Client: How does a nanobody grip a surface where glutamates and lysines, comfortable in water, sit beside nonpolar side chains? That is the problem at this site on a phosphate ABC transporter substrate-binding protein from Alteromonadales.

The target sequence is: MKKLLILASALYLQAAFVQAEVVVIGNTSITSTLSASEVKNLFLGKRKSLPDGTKIAVIEQAKDSPVREAFHSKFTKKTQAQLSSYWTRLVFTGKGKMPEEVSNSEEIINMISTNPGLIGYIDSSEVTDGIVVLAK

The starting nanobody is: QVQLQESGGGLVQPGGSLRLSCTASESIDSGGRNGWYRQISGKERELVARIYSYTGRTDYSDSVKGRFTITRDNTKNTVYLQMNSLKRGDTAVYYCNARVFLEFEWDDIWGQGTQVTVSS

A model of the two together, with the target as the first chain:
């Protein structure tokens, strides 16, 4: 039982870094995974369906969420400022609508588990039975 | 088409209480949320309170925290707003809202509004 007392400090550090690890999630009815390019296109509104033609809509985390920053750094390569400019232009020119924002991962999980057409993202530590991971 | 019907508005003195009700014409099981908004004369409609369908989590505007309580009764398809310690600044038309995911779109469903007037 090597480092149980000292491991408390290490566990705090690991938990903080795990909070930043994101996974893309969907309804259990989805049987395939998504590439990083496919995730990017869905969350930037360039696609509204999975590769098999299944229609979907994406859910965003709130703008101040560390999970949101980690997601976009990993998948869209956009900062929050770049993302804001991107959506402002699409909405202004009539070429897109901003995704629905939900500020709580538990709400996202519940929405996705009951709505096959919803895809979102959460911290990997929050994955539970009722949803599937589509990308890491 | 789902319709929302508000009731319970009226005239009340400062410090008084009212309970607003909002009944949906049918069950809404799409994983959305319900809310109460208000429109103070000459201003844009603003959020008062929100409740999420599955978790029951609630949000309140700062101006009503501690005074107003939103609840939902799924067996009656009804959302309530208990308004306590009412102030003259609470005078507004109050609107019930349901935000739902239907046919791969997010839509808002609104009631017609109910007037709340706080006056001595």
């Amino acid at each position: 039982m090597k480092k149980l007392l000292i491991l408390a400090s290490a566990l705090y550090l690991q938990a903080a870094f795990v909070q930043a690890e994101v996974v893309v999630i969907g309804n259990t009815s989805i049987t395939s995974t998504l590439s990083a390019s496919e995730v990017k296109n869905l969350f930037l509104g360039k696609r509204k369906s999975l590769p098999d033609g299944t229609k979907i809509a994406v859910i965003e985390q709130a703008k101040d969420s560390p999970v949101r920053e980690a997601f976009h750094s990993k998948f869209t390569k956009k900062t929050q400022a770049q993302l804001s400019s991107y959506w402002t232009r699409l909405v202004f020119t009539g070429k897109g609508k901003m995704p629905e924002e939900v500020s709580n991962s538990e709400e996202i999980i519940n929405m996705i588990s009951t709505n096959p057409g919803l895809i979102g993202y959460i911290d990997s530590s929050e994955v539970t039975d009722g949803i599937v991971v589509l990308a890491k | 088409q789902v319709q929302l019907q508000e009731s319970g508005g009226g005239l009340v003195q400062p410090g008084g209480s009212l309970r607003l009700s909002c009944t949906a014409s049918e069950s809404i099981d799409s994983g959305g949320r319900n809310g109460w908004y208000r429109q103070i004369s000459g201003k844009e409609r603003e959020l008062v309170a929100r409740i999420y369908s599955y978790t029951g989590r609630t949000d309140y505007s700062d101006s009503v925290k501690g005074r107003f309580t939103i609840t939902r009764d799924n067996t009656k398809n009804t959302v309530y707003l208990q308004m306590n310690s009412l102030k003259r600044g609470d005078t507004a038309v109050y609107y019930c809202n349901a935000r739902v995911f239907l046919e791969f779109e997010w839509d808002d469903i609104w009631g017609q509004g109910t007037q709340v007037t706080v006056s001595s």

Consultant: Burying nonpolar surface is generally favorable, while burying a charge is costly without a polar partner. Every structure and binding verdict here is computed from a modeled interface, not measured. Numbering runs sequentially along each chain, with no antibody scheme, and the starting design is our first running best.

Client: What would you expect the binder mutation T55F to do to binding strength?

Consultant: Probably weaken it greatly. In CDR2, T55 rests against the target's helical E106 and E107 and hydrogen-bonds to the latter. The candidate has no reliable modeled pose. Phenylalanine lacks the hydroxyl and adds bulk, plausibly a poor fit beside carboxylates.

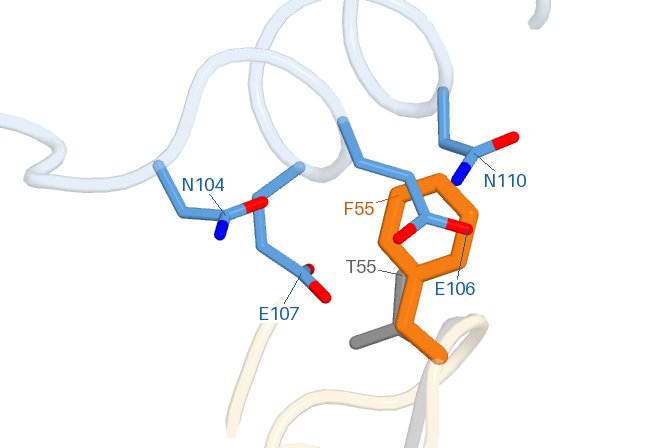
T55F is overlaid on the earlier pose near target E106 and E107, with the old side chain gray, the new one orange and target residues blue. Throughout, dashed lines are the polar contacts of just the one model drawn; the discussion ignores those that don't recur across predictions.

Client: How does R57Y with W106T stack up against the running best?

Consultant: Far behind it in predicted binding. The binder's R57, in CDR2, hydrogen-bonds to target S103 and touches N104, while W106, in CDR3, covers target E100, M111 and L118. No convincing pose emerges. Losing either the charge or the broad ring could be responsible.

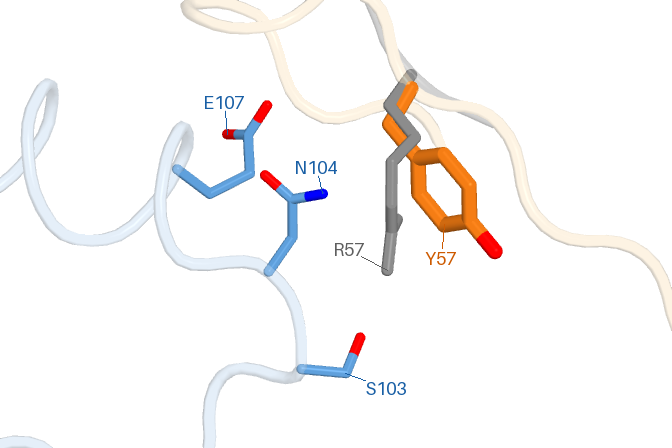
R57Y is overlaid on the earlier pose near target S103, N104 and E107.

Client: Is Y52K with W106I predicted to strengthen or weaken binding?

Consultant: Predicted to weaken it sharply, leaving the placement uncertain. The binder's Y52, in CDR2, lies against target E107. Lysine could in principle pair with that acid, but isoleucine may cover less of target M111 and L118 than tryptophan does. Their effects cannot be separated.

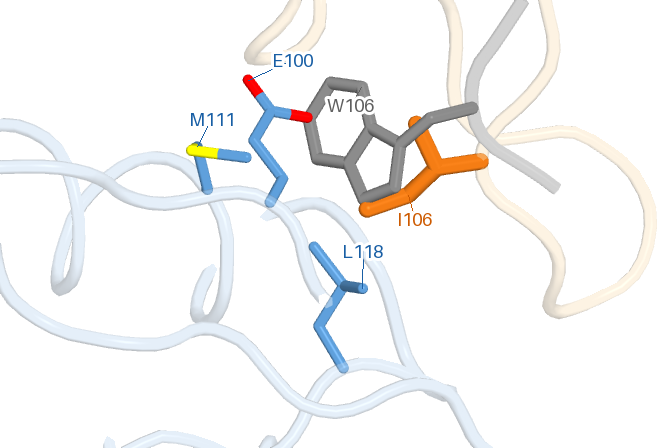
W106I is shown with target E100, M111 and L118.

Client: What should I expect from Y52I together with R57N?

Consultant: Probably much weaker binding, with no dependable pose. One mutation removes the ring beside target E107. The other leaves a short, neutral side chain that may not reach target S103. Either could matter.

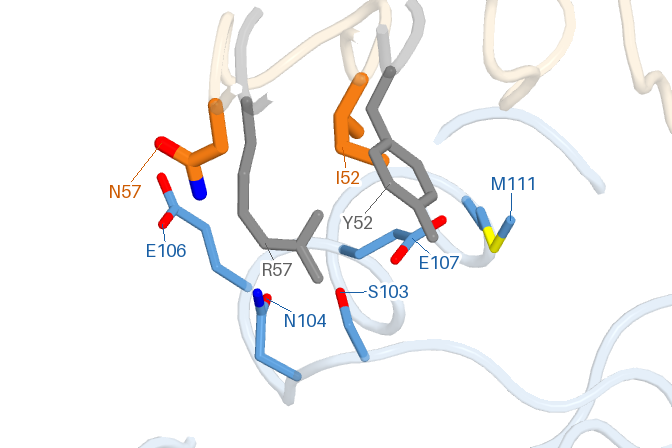
Y52I and R57N are shown with target S103, N104 and E107.

Client: Where does R99S with F101H stand against the running best?

Consultant: Far behind, by prediction. In CDR3, R99 forms a salt bridge with target E100, and F101 nestles against target A57, N115, G117 and L118. The candidate finds no settled pose. Serine cannot supply the charge, and the more polar histidine probably suits that largely nonpolar patch less well.

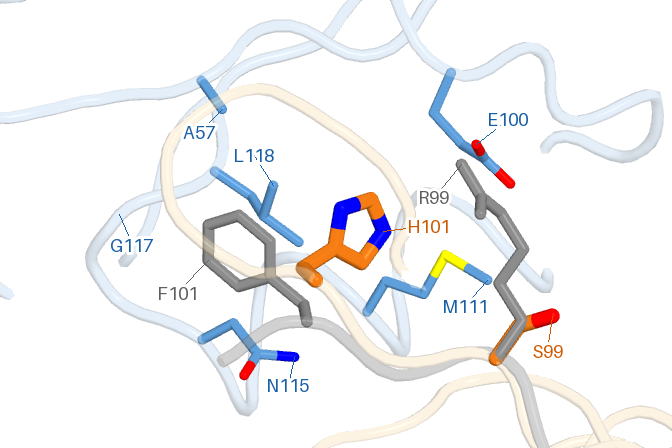
F101H and R99S are overlaid on the earlier pose near target A57, E100, N115 and L118.

Client: Does Y54L strengthen or weaken predicted binding?

Consultant: It weakens it greatly in the prediction. The binder's Y54, in CDR2, leans on target N110 and T114, and leucine yields no trustworthy pose. A branched, purely nonpolar side chain may suit these polar neighbors poorly, though that does not show a ring is required.

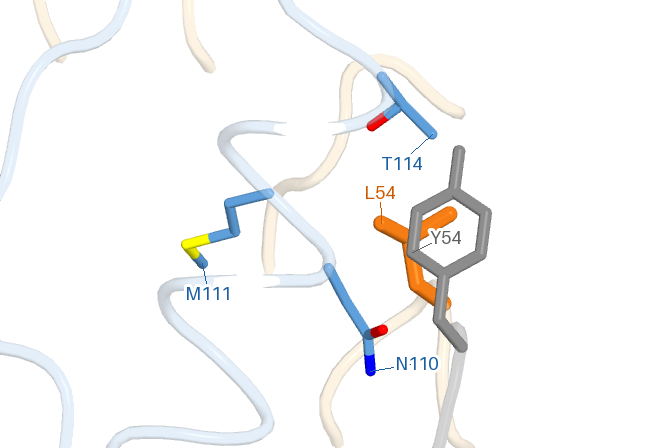
Y54L is shown with target N110, M111 and T114.

Client: What would you expect G32H with D107E to do?

Consultant: Probably strengthen binding a great deal, making this the running best. The binder's G32, in CDR1, has no steady contact, whereas histidine hydrogen-bonds to target E100 and packs against it, V102 and M111. A ring with polar nitrogens can serve both kinds of neighbor. Binder position 107 makes no lasting contact before or after, so histidine is the likelier cause, although it is not isolated. Meanwhile, binder R57 trades its contact with target N104 for a salt bridge to target E107, and binder W106 reaches target I59.

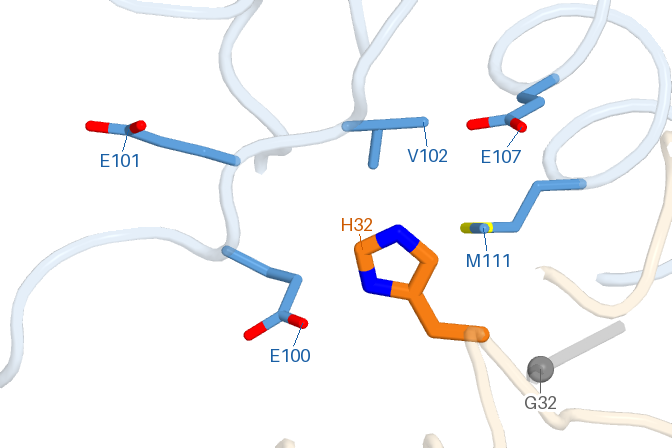
G32H is shown with target E100, V102 and M111.

Client: How does T55S with F104I compare with that running best?

Consultant: Far behind it in predicted binding, with no reliable pose. Serine keeps the hydroxyl of binder T55 but loses a methyl beside target E106 and E107. Isoleucine replaces the CDR3 ring lying on target K55, I56 and G117. Both look conservative, yet either may cost close packing.

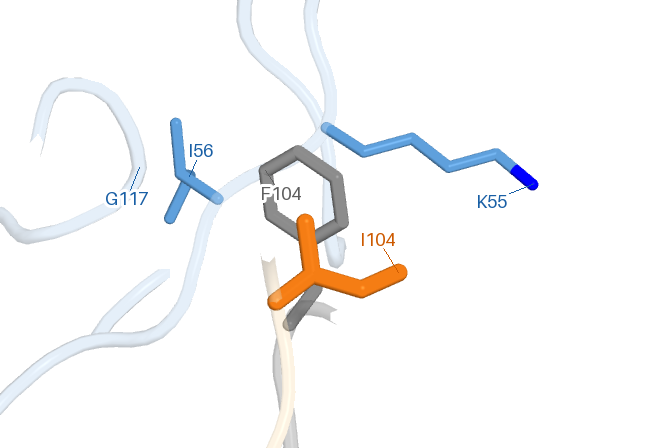
F104I is shown with target K55, I56 and G117.

Client: Are Y54H, E103N and F104V together predicted to strengthen or weaken binding?

Consultant: Predicted to weaken it. The binder's H54 still touches target N110 and M111 but lacks the hydrogen bond that tyrosine makes to T114 in the running best. Its V104 keeps target K55 and I56 but misses G117, and its N103 grazes K55 where glutamate had no steady contact. Binder R57 also loses its salt bridge. The shorter side chains at 54 and 104 may loosen the fit.

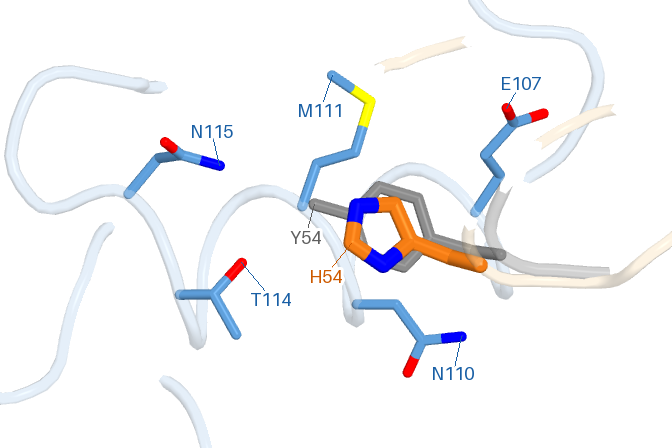
Y54H is shown with target N110, M111 and T114.

Client: What would you expect from only Y54H and F104V?

Consultant: Probably far weaker binding than the running best. The same tyrosine and phenylalanine contacts are at stake, but now no credible pose appears. This candidate differs from the previous one only by lacking E103N, so that mutation seems to soften the loss. Its faint contact with target K55 hardly explains why.

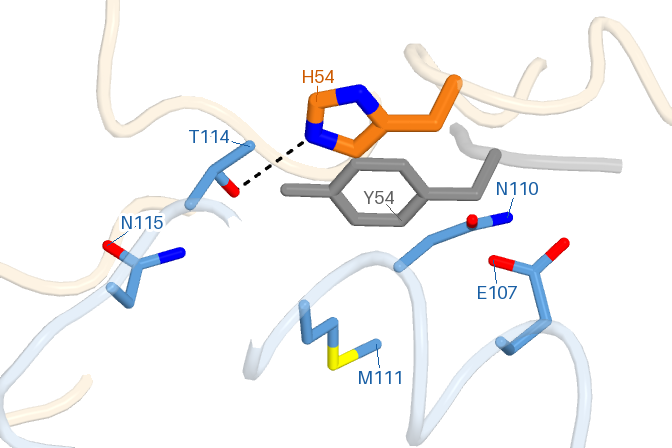
Y54H is shown with target E107, N110, M111 and T114.

Client: How does the combination of D29V, Y52A and Y54T measure up?

Consultant: Ahead in predicted binding, so all of these carry into the running best. Binder position 29, in CDR1, has no steady contact either way. Alanine only brushes target E107, where tyrosine packed, and threonine keeps target N110 while giving up M111 and the hydrogen bond to T114. The contacts do not explain the gain, and no single mutation earns the credit. Apparently the tyrosines are dispensable in this combination.

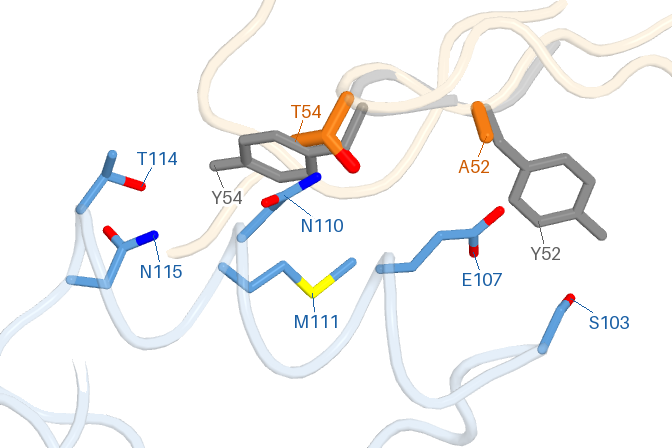
Y54T and Y52A are shown with target E107, N110, M111 and T114.

Client: Is G31F with A52V predicted to strengthen or weaken binding?

Consultant: Predicted to weaken it. The binder's G31, in CDR1, skims target M111, but phenylalanine finds no steady partner. Valine at 52 packs more fully against target E107 than alanine does, without rescuing the pair. Losing glycine's flexibility or crowding the acid might be the cost.

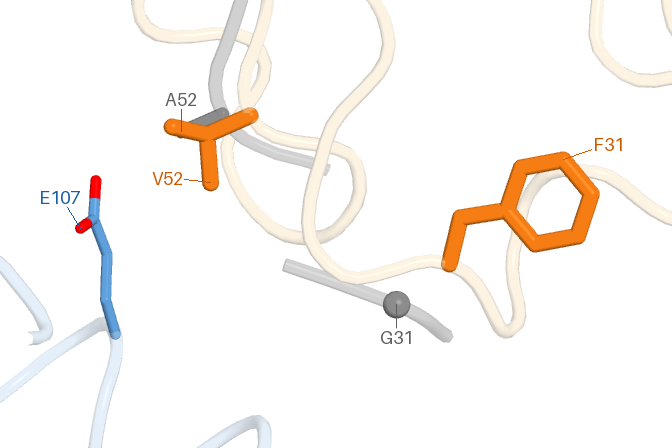
The A52V and G31F candidate is shown around target E107.

Client: What would you expect T55I, R57L and F101Q to do?

Consultant: Probably weaken binding severely, with no dependable pose. In the running best, binder T55 hydrogen-bonds to target E107, and R57 engages both that acid and S103. Isoleucine and leucine side chains can do neither. Glutamine also puts a polar amide where F101 meets target A57 and L118. Each looks like a chemical mismatch, though their shares are unknown.

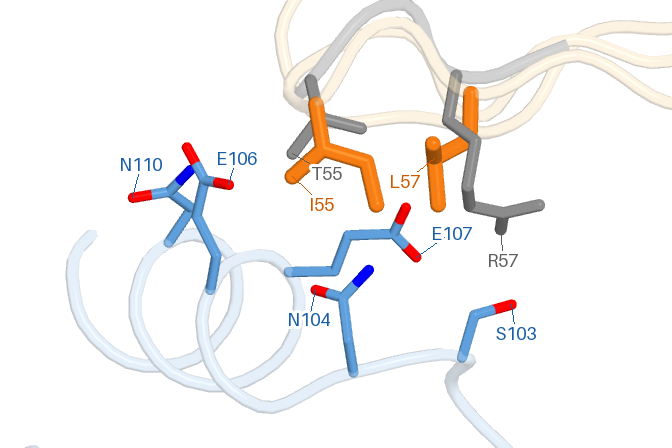
T55I and R57L are overlaid on the earlier pose near target S103, E106 and E107.

Client: How does W106F stack up against the running best?

Consultant: Ahead of it in predicted binding, and it becomes the running best. At this stage, binder W106 touches target I59, E100 and L118. Phenylalanine keeps these and adds M111. This mutation stands alone, so the credit is its own. The smaller ring plausibly seats better among those nonpolar side chains while remaining broad and flat.

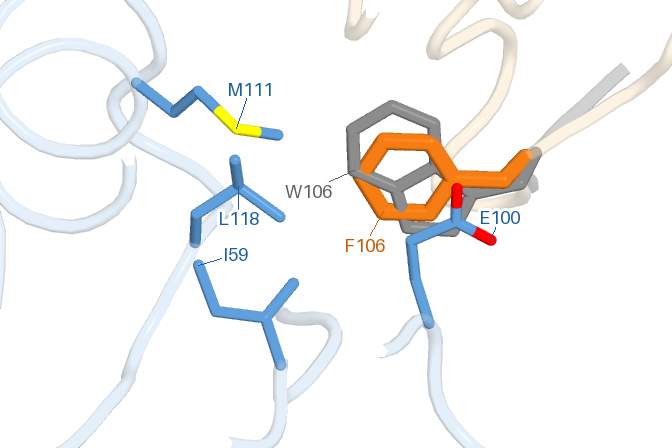
W106F is shown with target I59, E100, M111 and L118.

Client: Does S30I with F106S strengthen or weaken predicted binding?

Consultant: It is predicted to weaken it greatly, and the pose becomes uncertain. The binder's S30, in CDR1, has only a glancing contact with target N115, while F106 covers target I59, E100, M111 and L118. Stripping away that ring is the likelier cause, though S30I may contribute.

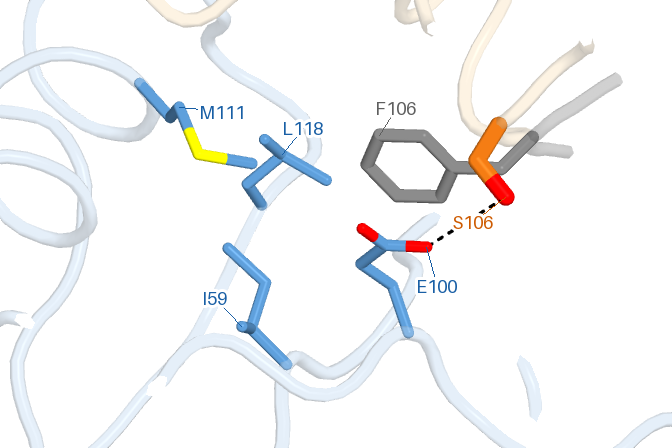
F106S is shown with target I59, E100, M111 and L118.

Client: What should I expect from R57S, R99G and F104W?

Consultant: Probably much weaker binding. Neither binder S57 nor G99 holds a steady contact, so the salt bridges to target E107 and E100 vanish, along with the hydrogen bond to S103. Tryptophan keeps target K55 but loses I56 and G117. Elsewhere, binder H32 leaves target V102, F101 leaves G117, and E105 loses its salt bridge to K97. A new backbone hydrogen bond between binder T55 and target E107 seems too little to compensate.

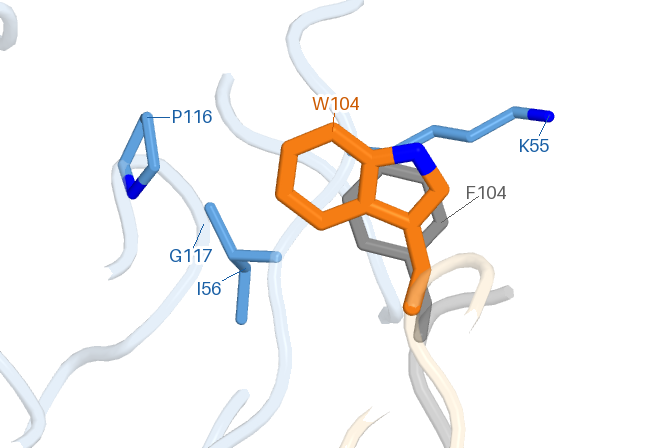
F104W is shown with target K55, I56 and G117.

Client: Which design is best overall, and what does this target want?

Consultant: The best carries D29V, G32H, Y52A, Y54T, W106F and D107E. It has a confidently modeled interface and is predicted to bind far better than the start.

Its sequence is: QVQLQESGGGLVQPGGSLRLSCTASESIVSGHRNGWYRQISGKERELVARIASTTGRTDYSDSVKGRFTITRDNTKNTVYLQMNSLKRGDTAVYYCNARVFLEFEFEDIWGQGTQVTVSS

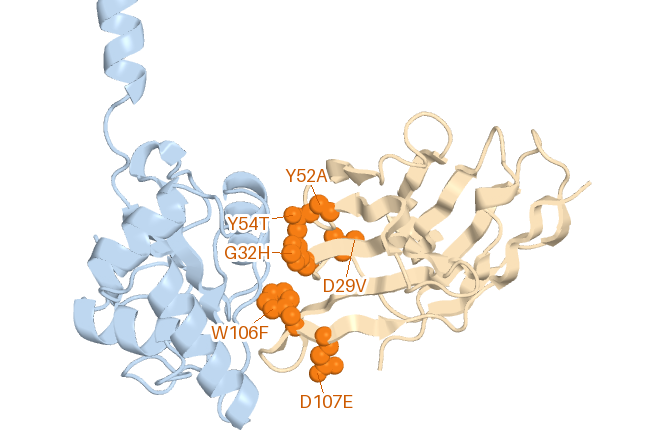
The final complex shows the target in pale blue, the binder in pale orange and side chains that differ from the start as orange spheres.

Consultant: The predictions favor charged and polar partners for the target's acids. Binder R33 and R99 pair with target E100, and H32 hydrogen-bonds to it while packing against V102 and M111. Binder R57 engages target E107 and S103, and binder E105 pairs with target K97.

They also favor phenylalanines in CDR3: binder F101 against target A57 and L118, F104 against target K55, I56 and G117, and F106 against target I59, M111 and L118. Along the target helix bearing E106, E107 and N110, they favor compact binder residues, namely A52, T54 and T55.

The modeled results argue against removing the arginines at binder positions 57 and 99, replacing those CDR3 rings with small, aliphatic or polar side chains, or putting phenylalanine at 55 or leucine at 54. Apart from T55F, Y54L and W106F, the mutations come in groups, so most single-position preferences remain inferences.